Single and paired replacements in a minibinder modelled on 7,8-dihydroneopterin aldolase

The target was 7,8-dihydroneopterin aldolase from Moraxella lincolnii, an enzyme of folate biosynthesis; the sequence used may be one domain of it. The binder was a helical minibinder of 80 residues. No laboratory measurement was made: the structures were computed, and each effect was called from how a structure prediction model scored the interface.

Target sequence: MLYPTEEDVIIIDGLRVDAIIGIDDWERVMTQAIIIDMALFTDVTDVAQTQDLSQGVNYKAVCEQVSKWVQDKKFELLETLVEYVSRQLLDNWPISKVSIRAVKPNAITLADAVGVQITRKPSA
Starting design: MKKLIKKFLKLVKKYLPDDKQMKKLKKLFKSKKFEKAFEETKDGMDFAVRRFGSEENEELVKENLKGLSKFLIKKIEEAN

Modelled complex:
């Protein structure tokens, strides 16, 4: 669960992407489930008033694009995945801050999931 | 070792029942080469059993099991 705030935020929880992730040889030949949670900080006032998503952040488009990036890139590390996706989100949508959490729920027997969470703002 | 192989073969038989690779794999699992390759192959088999034992998307499972089976055959045949 991402951190709720007093700022406007679009929440995407539980985005499941089946993709290649990991460094081991067997990980490179079959997909794993990756669960991605995102908080996209953006002012939603204009979209709410105009009902025009072209002025803001369309969360369906975000889900589709994030899924495509993760599947196409075939990342080795979750750290690289979250860094790449956060940078791309900030560059392609009017987002002032993004928090992203990616976990592998099947990665090890000892834990329900392992993963990485970061928060990023646009470059100065 | 035998418990993991049994679970994996049951999974493959469920989704790929008449597959040539399953027949080849079953034979290879009895070989000395597999004993040498076990450490390189066990994690993928263990993951597949845990991940696909309850998966509802049959096409996802079939695709991944075909890929994993090819990987396993290659690793076992490469072992000395």
């Amino acid at each position: 669960m991402l951190y709720p705030t007093e700022e406007d935020v679009i929440i995407i929880d539980g985005l499941r992407v089946d993709a290649i992730i990991g460094i081991d040889d067997w990980e490179r030949v079959m997909t794993q489930a990756i669960i991605i949670d995102m908080a996209l900080f953006t002012d939603v006032t204009d979209v709410a008033q105009t009902q025009d998503l072209s002025q803001g952040v369309n969360y369906k488009a975000v889900c589709e694009q994030v899924s495509k990036w993760v599947q196409d890139k075939k990342f080795e590390l979750l750290e690289t995945l979250v860094e790449y996706v956060s940078r791309q989100l900030l560059d392609n949508w009017p987002i002032s801050k993004v928090s992203i959490r990616a976990v592998k729920p099947n990665a090890i027997t000892l834990a329900d999931a392992v993963g990485v969470q970061i928060t990023r703002k646009p470059s100065a | 070792m035998k418990k993991l192989i049994k679970k994996f073969l049951k999974l493959v038989k469920k989704y790929l029942p008449d597959d040539k690779q399953m027949k080849k794999l079953k034979k290879l699992f009895k070989s000395k080469k597999f004993e040498k390759a076990f450490e390189e192959t066990k994690d993928g088999m263990d993951f597949a059993v845990r991940r696909f034992g309850s998966e509802e998307n049959e096409e996802l499972v079939k695709e991944n099991l075909k890929g994993l089976s090819k990987f396993l055959i290659k690793k076992i045949e490469e072992a000395n």

The starting design was modelled with its third and fourth helices against the target. On helix 3, binder Phe47 sat among target Trp26, Met30, Gln32 and Asn106. Nearby, binder Asp43 lay against target Trp26 but close to the like charge of target Asp24. Binder Arg50 hydrogen-bonded to the backbone of target Asn106, and binder Arg51 touched that residue while pairing with target Asp18, near the like charge of target Arg16. In the loop that followed, binder Glu55 formed a salt bridge with target Arg16. On helix 4, binder Leu60 met target Asp18, binder Asn64 hydrogen-bonded to target Thr31 and touched target Met30, binder Leu68 also met Met30, binder Phe71 covered target Asp25, Trp26 and Val29, and binder Lys75 paired with target Asp25. This design was the first incumbent.

Trial 1. The replacement was K30N, on binder helix 2, where Lys30 had no lasting contact with the target. The model's output for K30N was unaltered binding to the target, and the incumbent was retained. Asn30 made no lasting contact either. The exchange removed a positive charge, but probably too far from the target to matter.

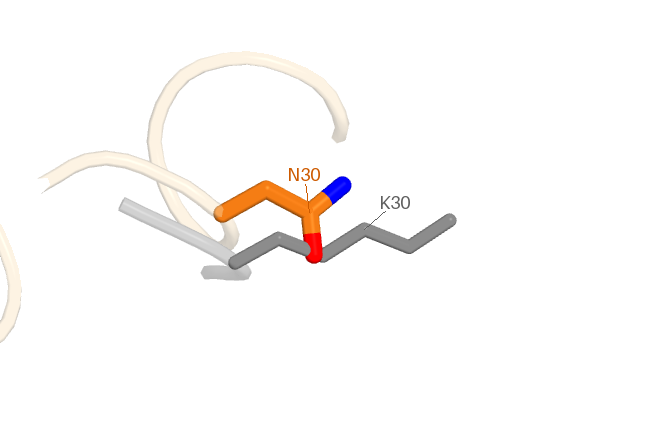
Close-up of K30N, with the old side chain in gray and the new one in orange; no target residue is close enough to be drawn. The close-ups each come from a single predicted structure, whose polar contacts are dashed; a bond that most other predictions lack is treated as absent in the text.

Trial 2. The replacement was F71Y, on binder helix 4, where Phe71 lay against target Asp25, Trp26 and Val29. Per the model, binding after F71Y moved neither up nor down relative to the incumbent, which stayed in place. Tyr71 kept all three contacts. The likely reason is that tyrosine preserves the aromatic ring and adds only a hydroxyl group.

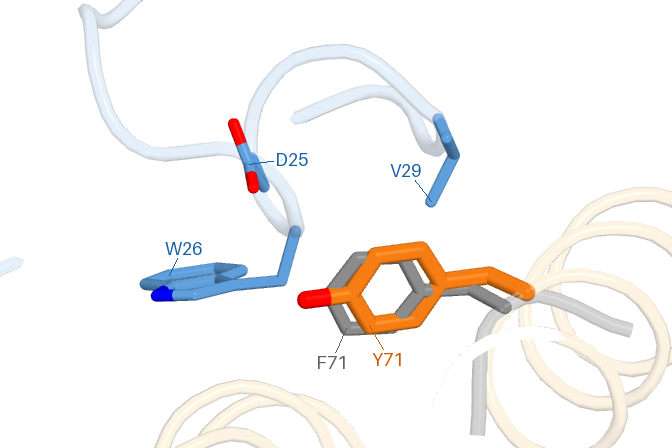
Close-up of F71Y, with target residues Asp25, Trp26 and Val29 in blue.

Trial 3. Two replacements were made together, G44F and K75M. Binder Gly44, on helix 3, came only marginally near target Trp26 and Met30, while binder Lys75, on helix 4, formed a salt bridge with target Asp25. The effect of the pair on the binder's hold on the target was predicted to be looser, and the incumbent was kept. Neither new side chain could be placed reliably, so no new contacts can be described. Added bulk at 44 and lost charge at 75 are both possible causes, and this trial did not separate them.

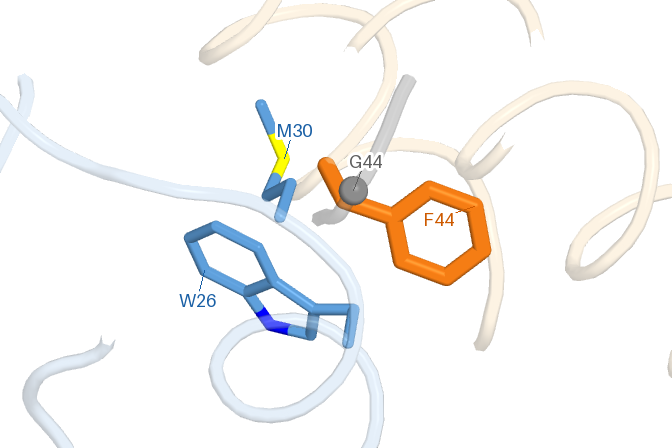
Close-up of G44F, with target residues Trp26 and Met30 in blue.

Trial 4. F47L and K75Q were made together. Binder Phe47 touched target Trp26, Met30, Gln32 and Asn106, and binder Lys75 held its salt bridge with target Asp25. The binding call for the pair was unchanged relative to the incumbent, by prediction, and the incumbent stood. Leu47 kept all of the contacts of Phe47, whereas Gln75 had no lasting contact. Binder Arg51 gained a hydrogen bond to the backbone of target Thr31 and a contact with target Gln32, which may have offset the lost salt bridge.

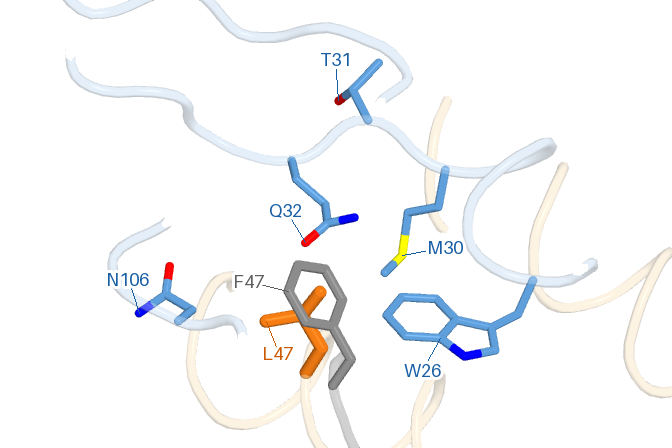
Close-up of F47L, with target residues Trp26, Met30, Thr31, Gln32 and Asn106 in blue.

Trial 5. The replacement was L72M, on binder helix 4, where Leu72 had no lasting contact with the target. The model's output for L72M was unaltered binding to the target, so the incumbent remained. Met72 made no lasting contact. Both side chains are nonpolar and similar in size, so little change would be expected.

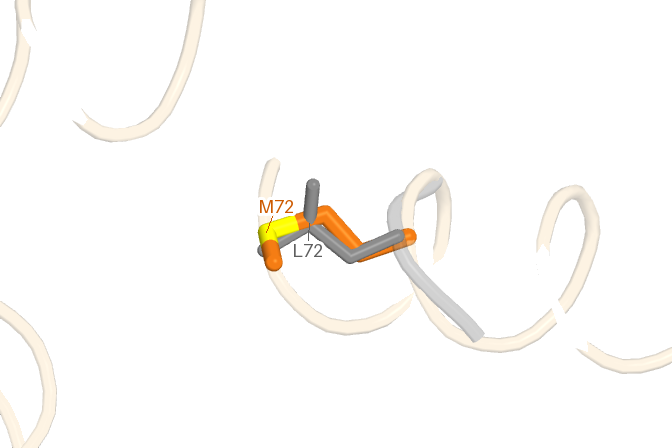
Close-up of L72M, with the old side chain in gray and the new one in orange; no target residue is close enough to be drawn.

Trial 6. R51W and L68I were made together. Binder Arg51 paired with target Asp18, touched target Asn106 and lay near the like charge of target Arg16; binder Leu68 rested on target Met30. Per the model, binding after the two replacements moved neither up nor down relative to the incumbent, which was retained. Trp51 turned to target Ala33, and Ile68 only grazed target Trp26 and Val29. The contacts do not explain why so much rearrangement cost nothing; losing the attraction to Asp18 and the repulsion from Arg16 together may have balanced out.

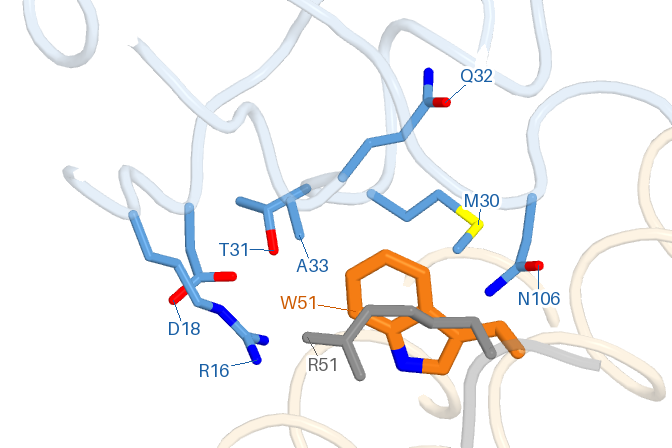
Close-up of R51W, with target residues Arg16, Asp18, Met30, Thr31, Gln32, Ala33 and Asn106 in blue.

Trial 7. D43E and E55S were made together. Binder Asp43 lay against target Trp26 and near the like charge of target Asp24, and binder Glu55 formed a salt bridge with target Arg16. The effect on the binder's hold on the target was predicted to be neither tighter nor looser, and the incumbent stayed. Glu43 kept both relationships of Asp43, while Ser55 had no lasting contact. Binder Glu56 took up a salt bridge with target Arg16, a probable reason that the loss at 55 was tolerated. Binder Arg51 also gained a hydrogen bond to the backbone of target Thr31 and a contact with target Gln32, while binder Phe47 lost target Asn106.

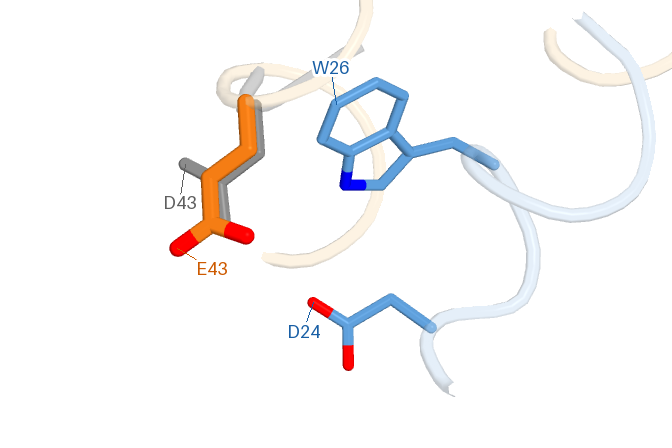
Close-up of D43E, with target residues Asp24 and Trp26 in blue.

Trial 8. The replacement was D43N, at the same helix 3 position, where binder Asp43 touched target Trp26 and faced the like charge of target Asp24. The binding call for D43N was unchanged relative to the incumbent, again a prediction, and the incumbent was kept. Asn43 still lay against target Trp26, without the negative charge. The repulsion from Asp24 was therefore probably too weak to matter much.

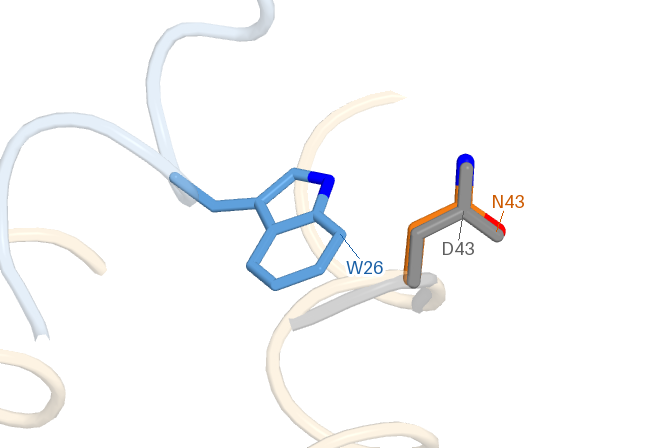
Close-up of D43N, with target residue Trp26 in blue.

Trial 9. F47M and L60Y were made together. Binder Phe47 sat among target Trp26, Met30, Gln32 and Asn106, and binder Leu60, on helix 4, touched target Asp18. The model's output for the pair was impaired binding to the target, and the incumbent remained. Neither Met47 nor Tyr60 could be placed with confidence. The contacts therefore offer no explanation, and the loss cannot be assigned to either replacement.

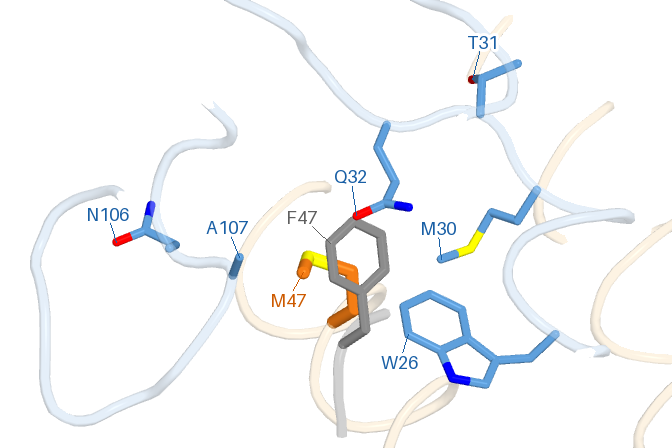
Close-up of F47M, with target residues Trp26, Met30, Thr31, Gln32, Asn106 and Ala107 in blue.

Trial 10. E55Q and F71R were made together. Binder Glu55 formed a salt bridge with target Arg16, and binder Phe71 covered target Asp25, Trp26 and Val29. Per the model, binding after the pair moved downward relative to the incumbent, which was retained. No reliable placement was obtained for Gln55 or Arg71. Exchanging an aromatic ring for a long charged chain beside Trp26 and Val29 was a plausible cause, although the loss of charge at 55 could have contributed.

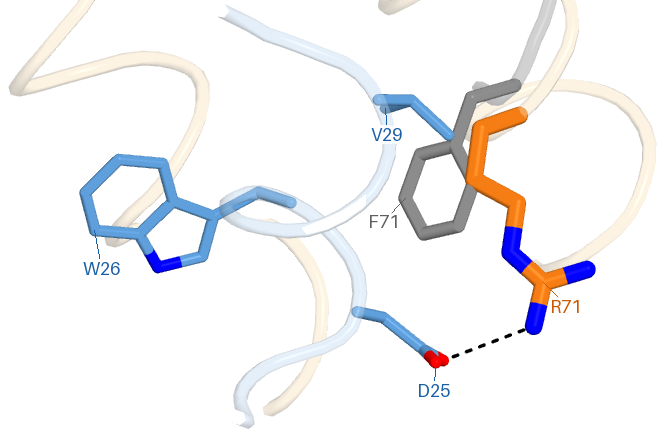
Close-up of F71R, with target residues Asp25, Trp26 and Val29 in blue.

Trial 11. The replacement was L68Y, on binder helix 4, where Leu68 rested on target Met30. The effect on the binder's hold on the target was predicted to be much tighter, and the design carrying Tyr68 became the incumbent. Tyr68 still met target Met30; binder Ala48 gained contact with that residue and binder Asn64 lost it. The contacts alone hardly account for so large a change, but the larger, aromatic side chain probably covered the nonpolar Met30 more fully.

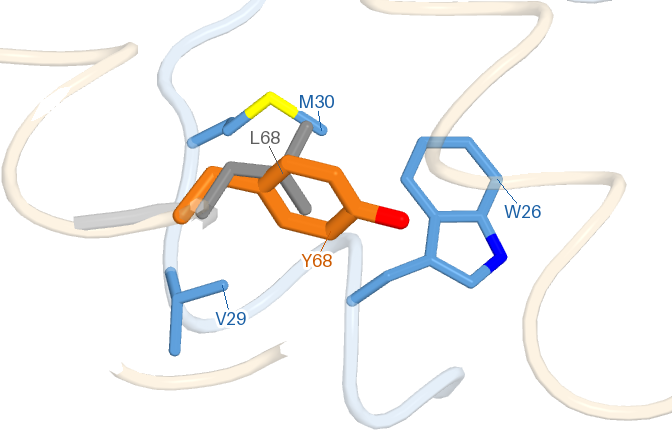
Close-up of L68Y, with target residues Trp26, Val29 and Met30 in blue.

Trial 12. The replacement was G44L, on binder helix 3, where Gly44 came only marginally near target Trp26 and Met30. The binding call for G44L was strongly weakened relative to the incumbent, by prediction, and the incumbent was kept. Leu44 had no reliable placement. The likely reason is size: there seems to be little room for a side chain here, which would also fit the result for G44F with K75M.

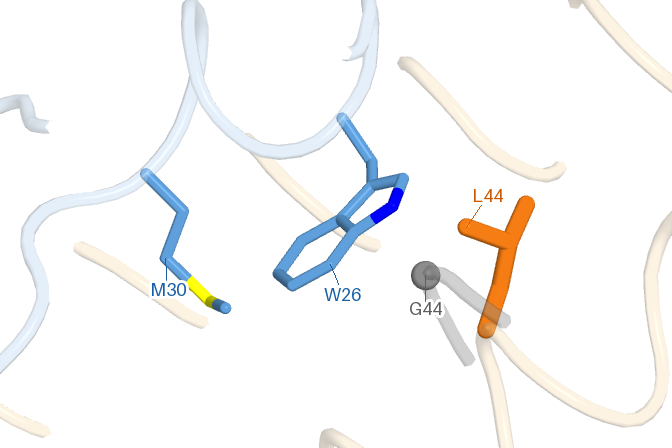
Close-up of G44L, with target residues Trp26 and Met30 in blue.

Trial 13. G53P and G67N were made together. Neither binder Gly53, at the end of helix 3, nor binder Gly67, on helix 4, had a lasting contact with the target. The model's output for the pair was improved binding to the target, and the design carrying both became the incumbent. Pro53 still touched nothing on the target, and Asn67 only grazed target Val29. Binder Phe52 and Asn64 gained contact with target Met30, binder Ala48 lost it, and binder Asp43 again lay near the like charge of target Asp24. Proline and asparagine may have acted through the binder's own shape, but their shares cannot be separated.

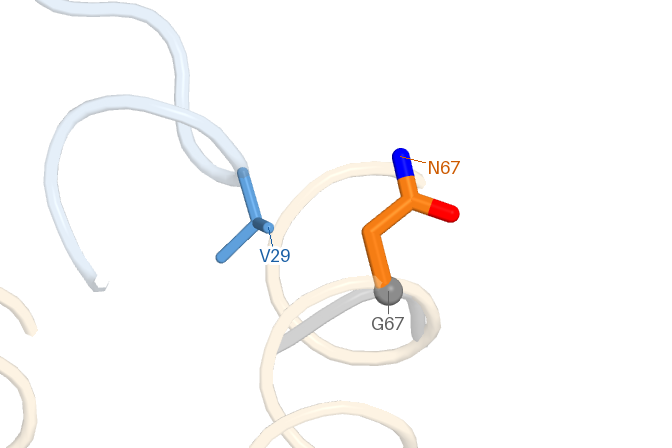
Close-up of G67N, with target residue Val29 in blue.

Trial 14. N67G and Y68L were made together, restoring the starting residues at both positions while Pro53 remained. Binder Asn67 grazed target Val29, and binder Tyr68 lay against target Trp26 and Met30. Per the model, binding after the pair moved downward relative to the incumbent, which stayed in place. Gly67 still grazed Val29, but Leu68 made only marginal contact with target Trp26, Val29 and Met30. Losing the larger aromatic side chain at 68 was a likely contributor, though the effect of Asn67 was not isolated.

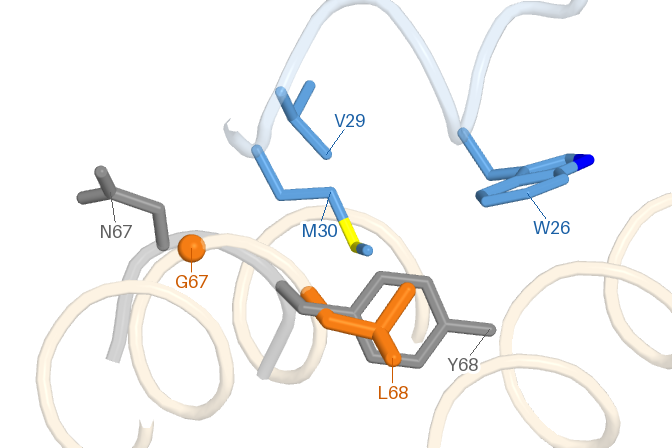
Close-up of Y68L and N67G, with target residues Trp26, Val29 and Met30 in blue.

Trial 15. F47H and N64R were made together. Binder Phe47 touched target Trp26, Met30 and Gln32, and binder Asn64 hydrogen-bonded to target Thr31 while touching target Met30. The effect on the binder's hold on the target was predicted to be much looser, and the incumbent was retained. His47 kept the contacts of Phe47. Arg64 kept those of Asn64 and added a salt bridge with target Asp18, but it also came near the like charge of target Arg16, where binder Arg51 no longer lay. Binder Asn67 gained a hydrogen bond to the backbone of target Val29. The contacts do not explain the large loss; the more polar ring at 47 is one possible cause.

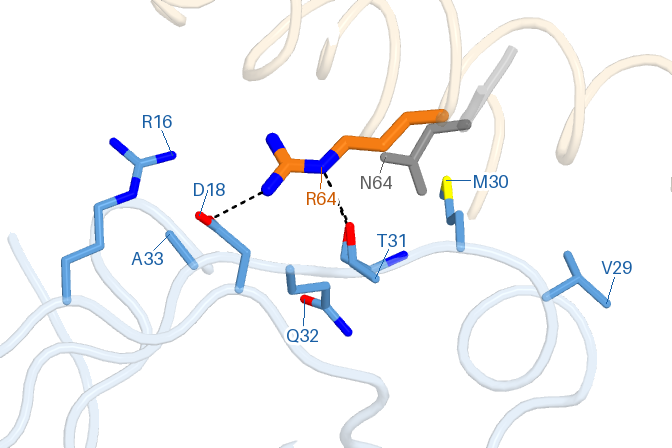
Close-up of N64R, with target residues Arg16, Asp18, Val29, Met30, Thr31, Gln32 and Ala33 in blue.

Trial 16. Y68E and F71L were made together. Binder Tyr68 lay against target Trp26 and Met30, and binder Phe71 against target Asp25, Trp26 and Val29. The binding call for the pair was strongly weakened relative to the incumbent, by prediction, and the incumbent stood. Neither Glu68 nor Leu71 could be placed reliably. A negative charge probably suited the nonpolar surroundings of 68 poorly, but two aromatic rings were lost at once and the damage cannot be divided.

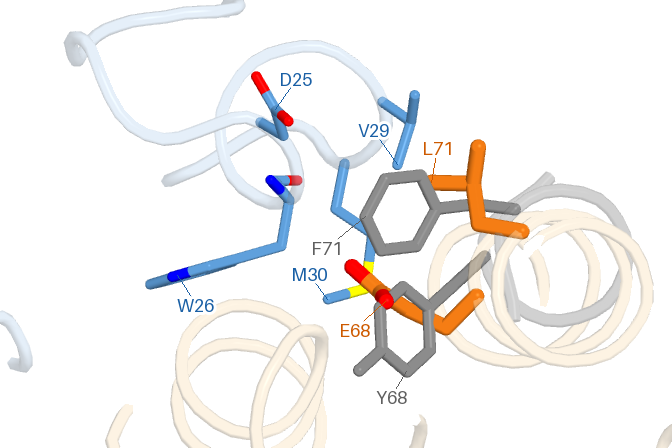
Close-up of F71L and Y68E, with the variant laid onto the earlier design's pose and target residues Asp25, Trp26, Val29 and Met30 in blue.

Trial 17. F34Y and R51K were made together. Binder Phe34, on helix 3, had no lasting contact with the target; binder Arg51 paired with target Asp18, touched target Asn106 and lay near the like charge of target Arg16. The model's output for the pair was improved binding to the target, and the design carrying both became the incumbent. Tyr34 still made no lasting contact. Lys51 kept target Asn106 and gained a hydrogen bond to the backbone of target Pro105, giving up the salt bridge with Asp18. Relief from the like charge of Arg16 may have helped, but a share for Tyr34 cannot be excluded.

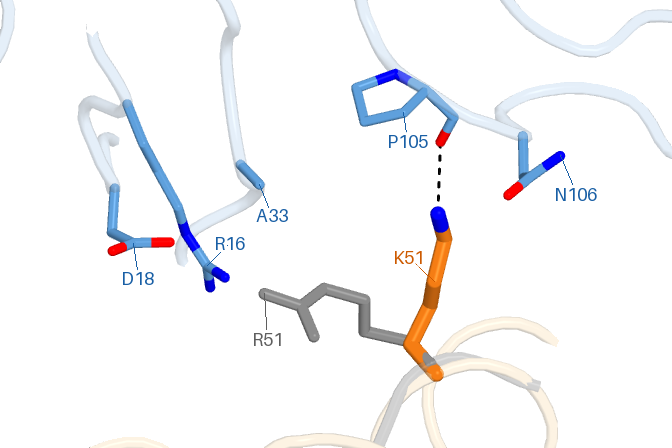
Close-up of R51K, with target residues Arg16, Asp18, Ala33, Pro105 and Asn106 in blue.

The best design overall was the one from Trial 17. It carried F34Y, R51K, G53P, G67N and L68Y, and its predicted binding was far better than that of the starting design.

Final design: MKKLIKKFLKLVKKYLPDDKQMKKLKKLFKSKKYEKAFEETKDGMDFAVRKFPSEENEELVKENLKNYSKFLIKKIEEAN

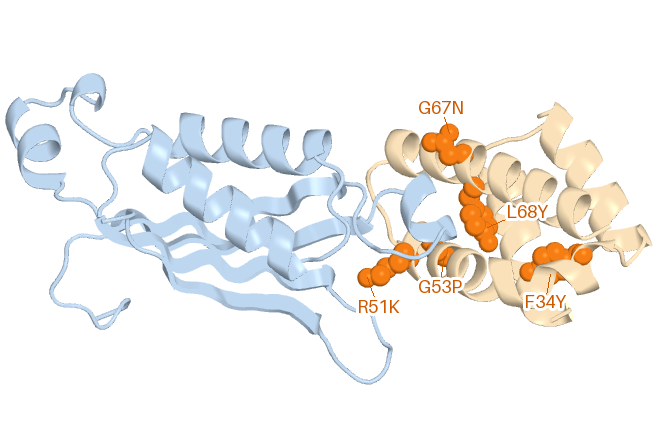
The whole final complex, with the target in pale blue, the binder in pale orange, and the side chains that differ from the starting design as orange spheres.

What this target wanted from a binder, as far as the predictions go, was a nonpolar, largely aromatic surface over target Trp26, Val29 and Met30, bordered by polar and charged contacts. Position 68 gave the clearest lesson: tyrosine was strongly favored over leucine, and the paired trials there agreed. At 71 the predictions favored an aromatic residue, since tyrosine matched phenylalanine, while arginine and leucine appeared only in pairs that lost. At 47 phenylalanine was the safe choice; leucine was tolerated, and methionine and histidine fell in losing pairs. Position 44 was best left as glycine, because leucine alone was heavily penalized.

At the border, asparagine at 64 was worth keeping for target Thr31, although its only replacement was tested alongside another. Lysine at 51 was favored together with tyrosine at 34, and proline at 53 together with asparagine at 67, without proof of which mattered. Charge was more negotiable: 43 accepted aspartate, glutamate or asparagine, and the salt bridges from 55 and 75 could each be lost without a predicted penalty in at least one pairing. The predictions advise against side-chain bulk at 44 and against trading the aromatic residues at 68 and 71 for charged ones, and they suggest that extra contacts alone do not ensure a better design.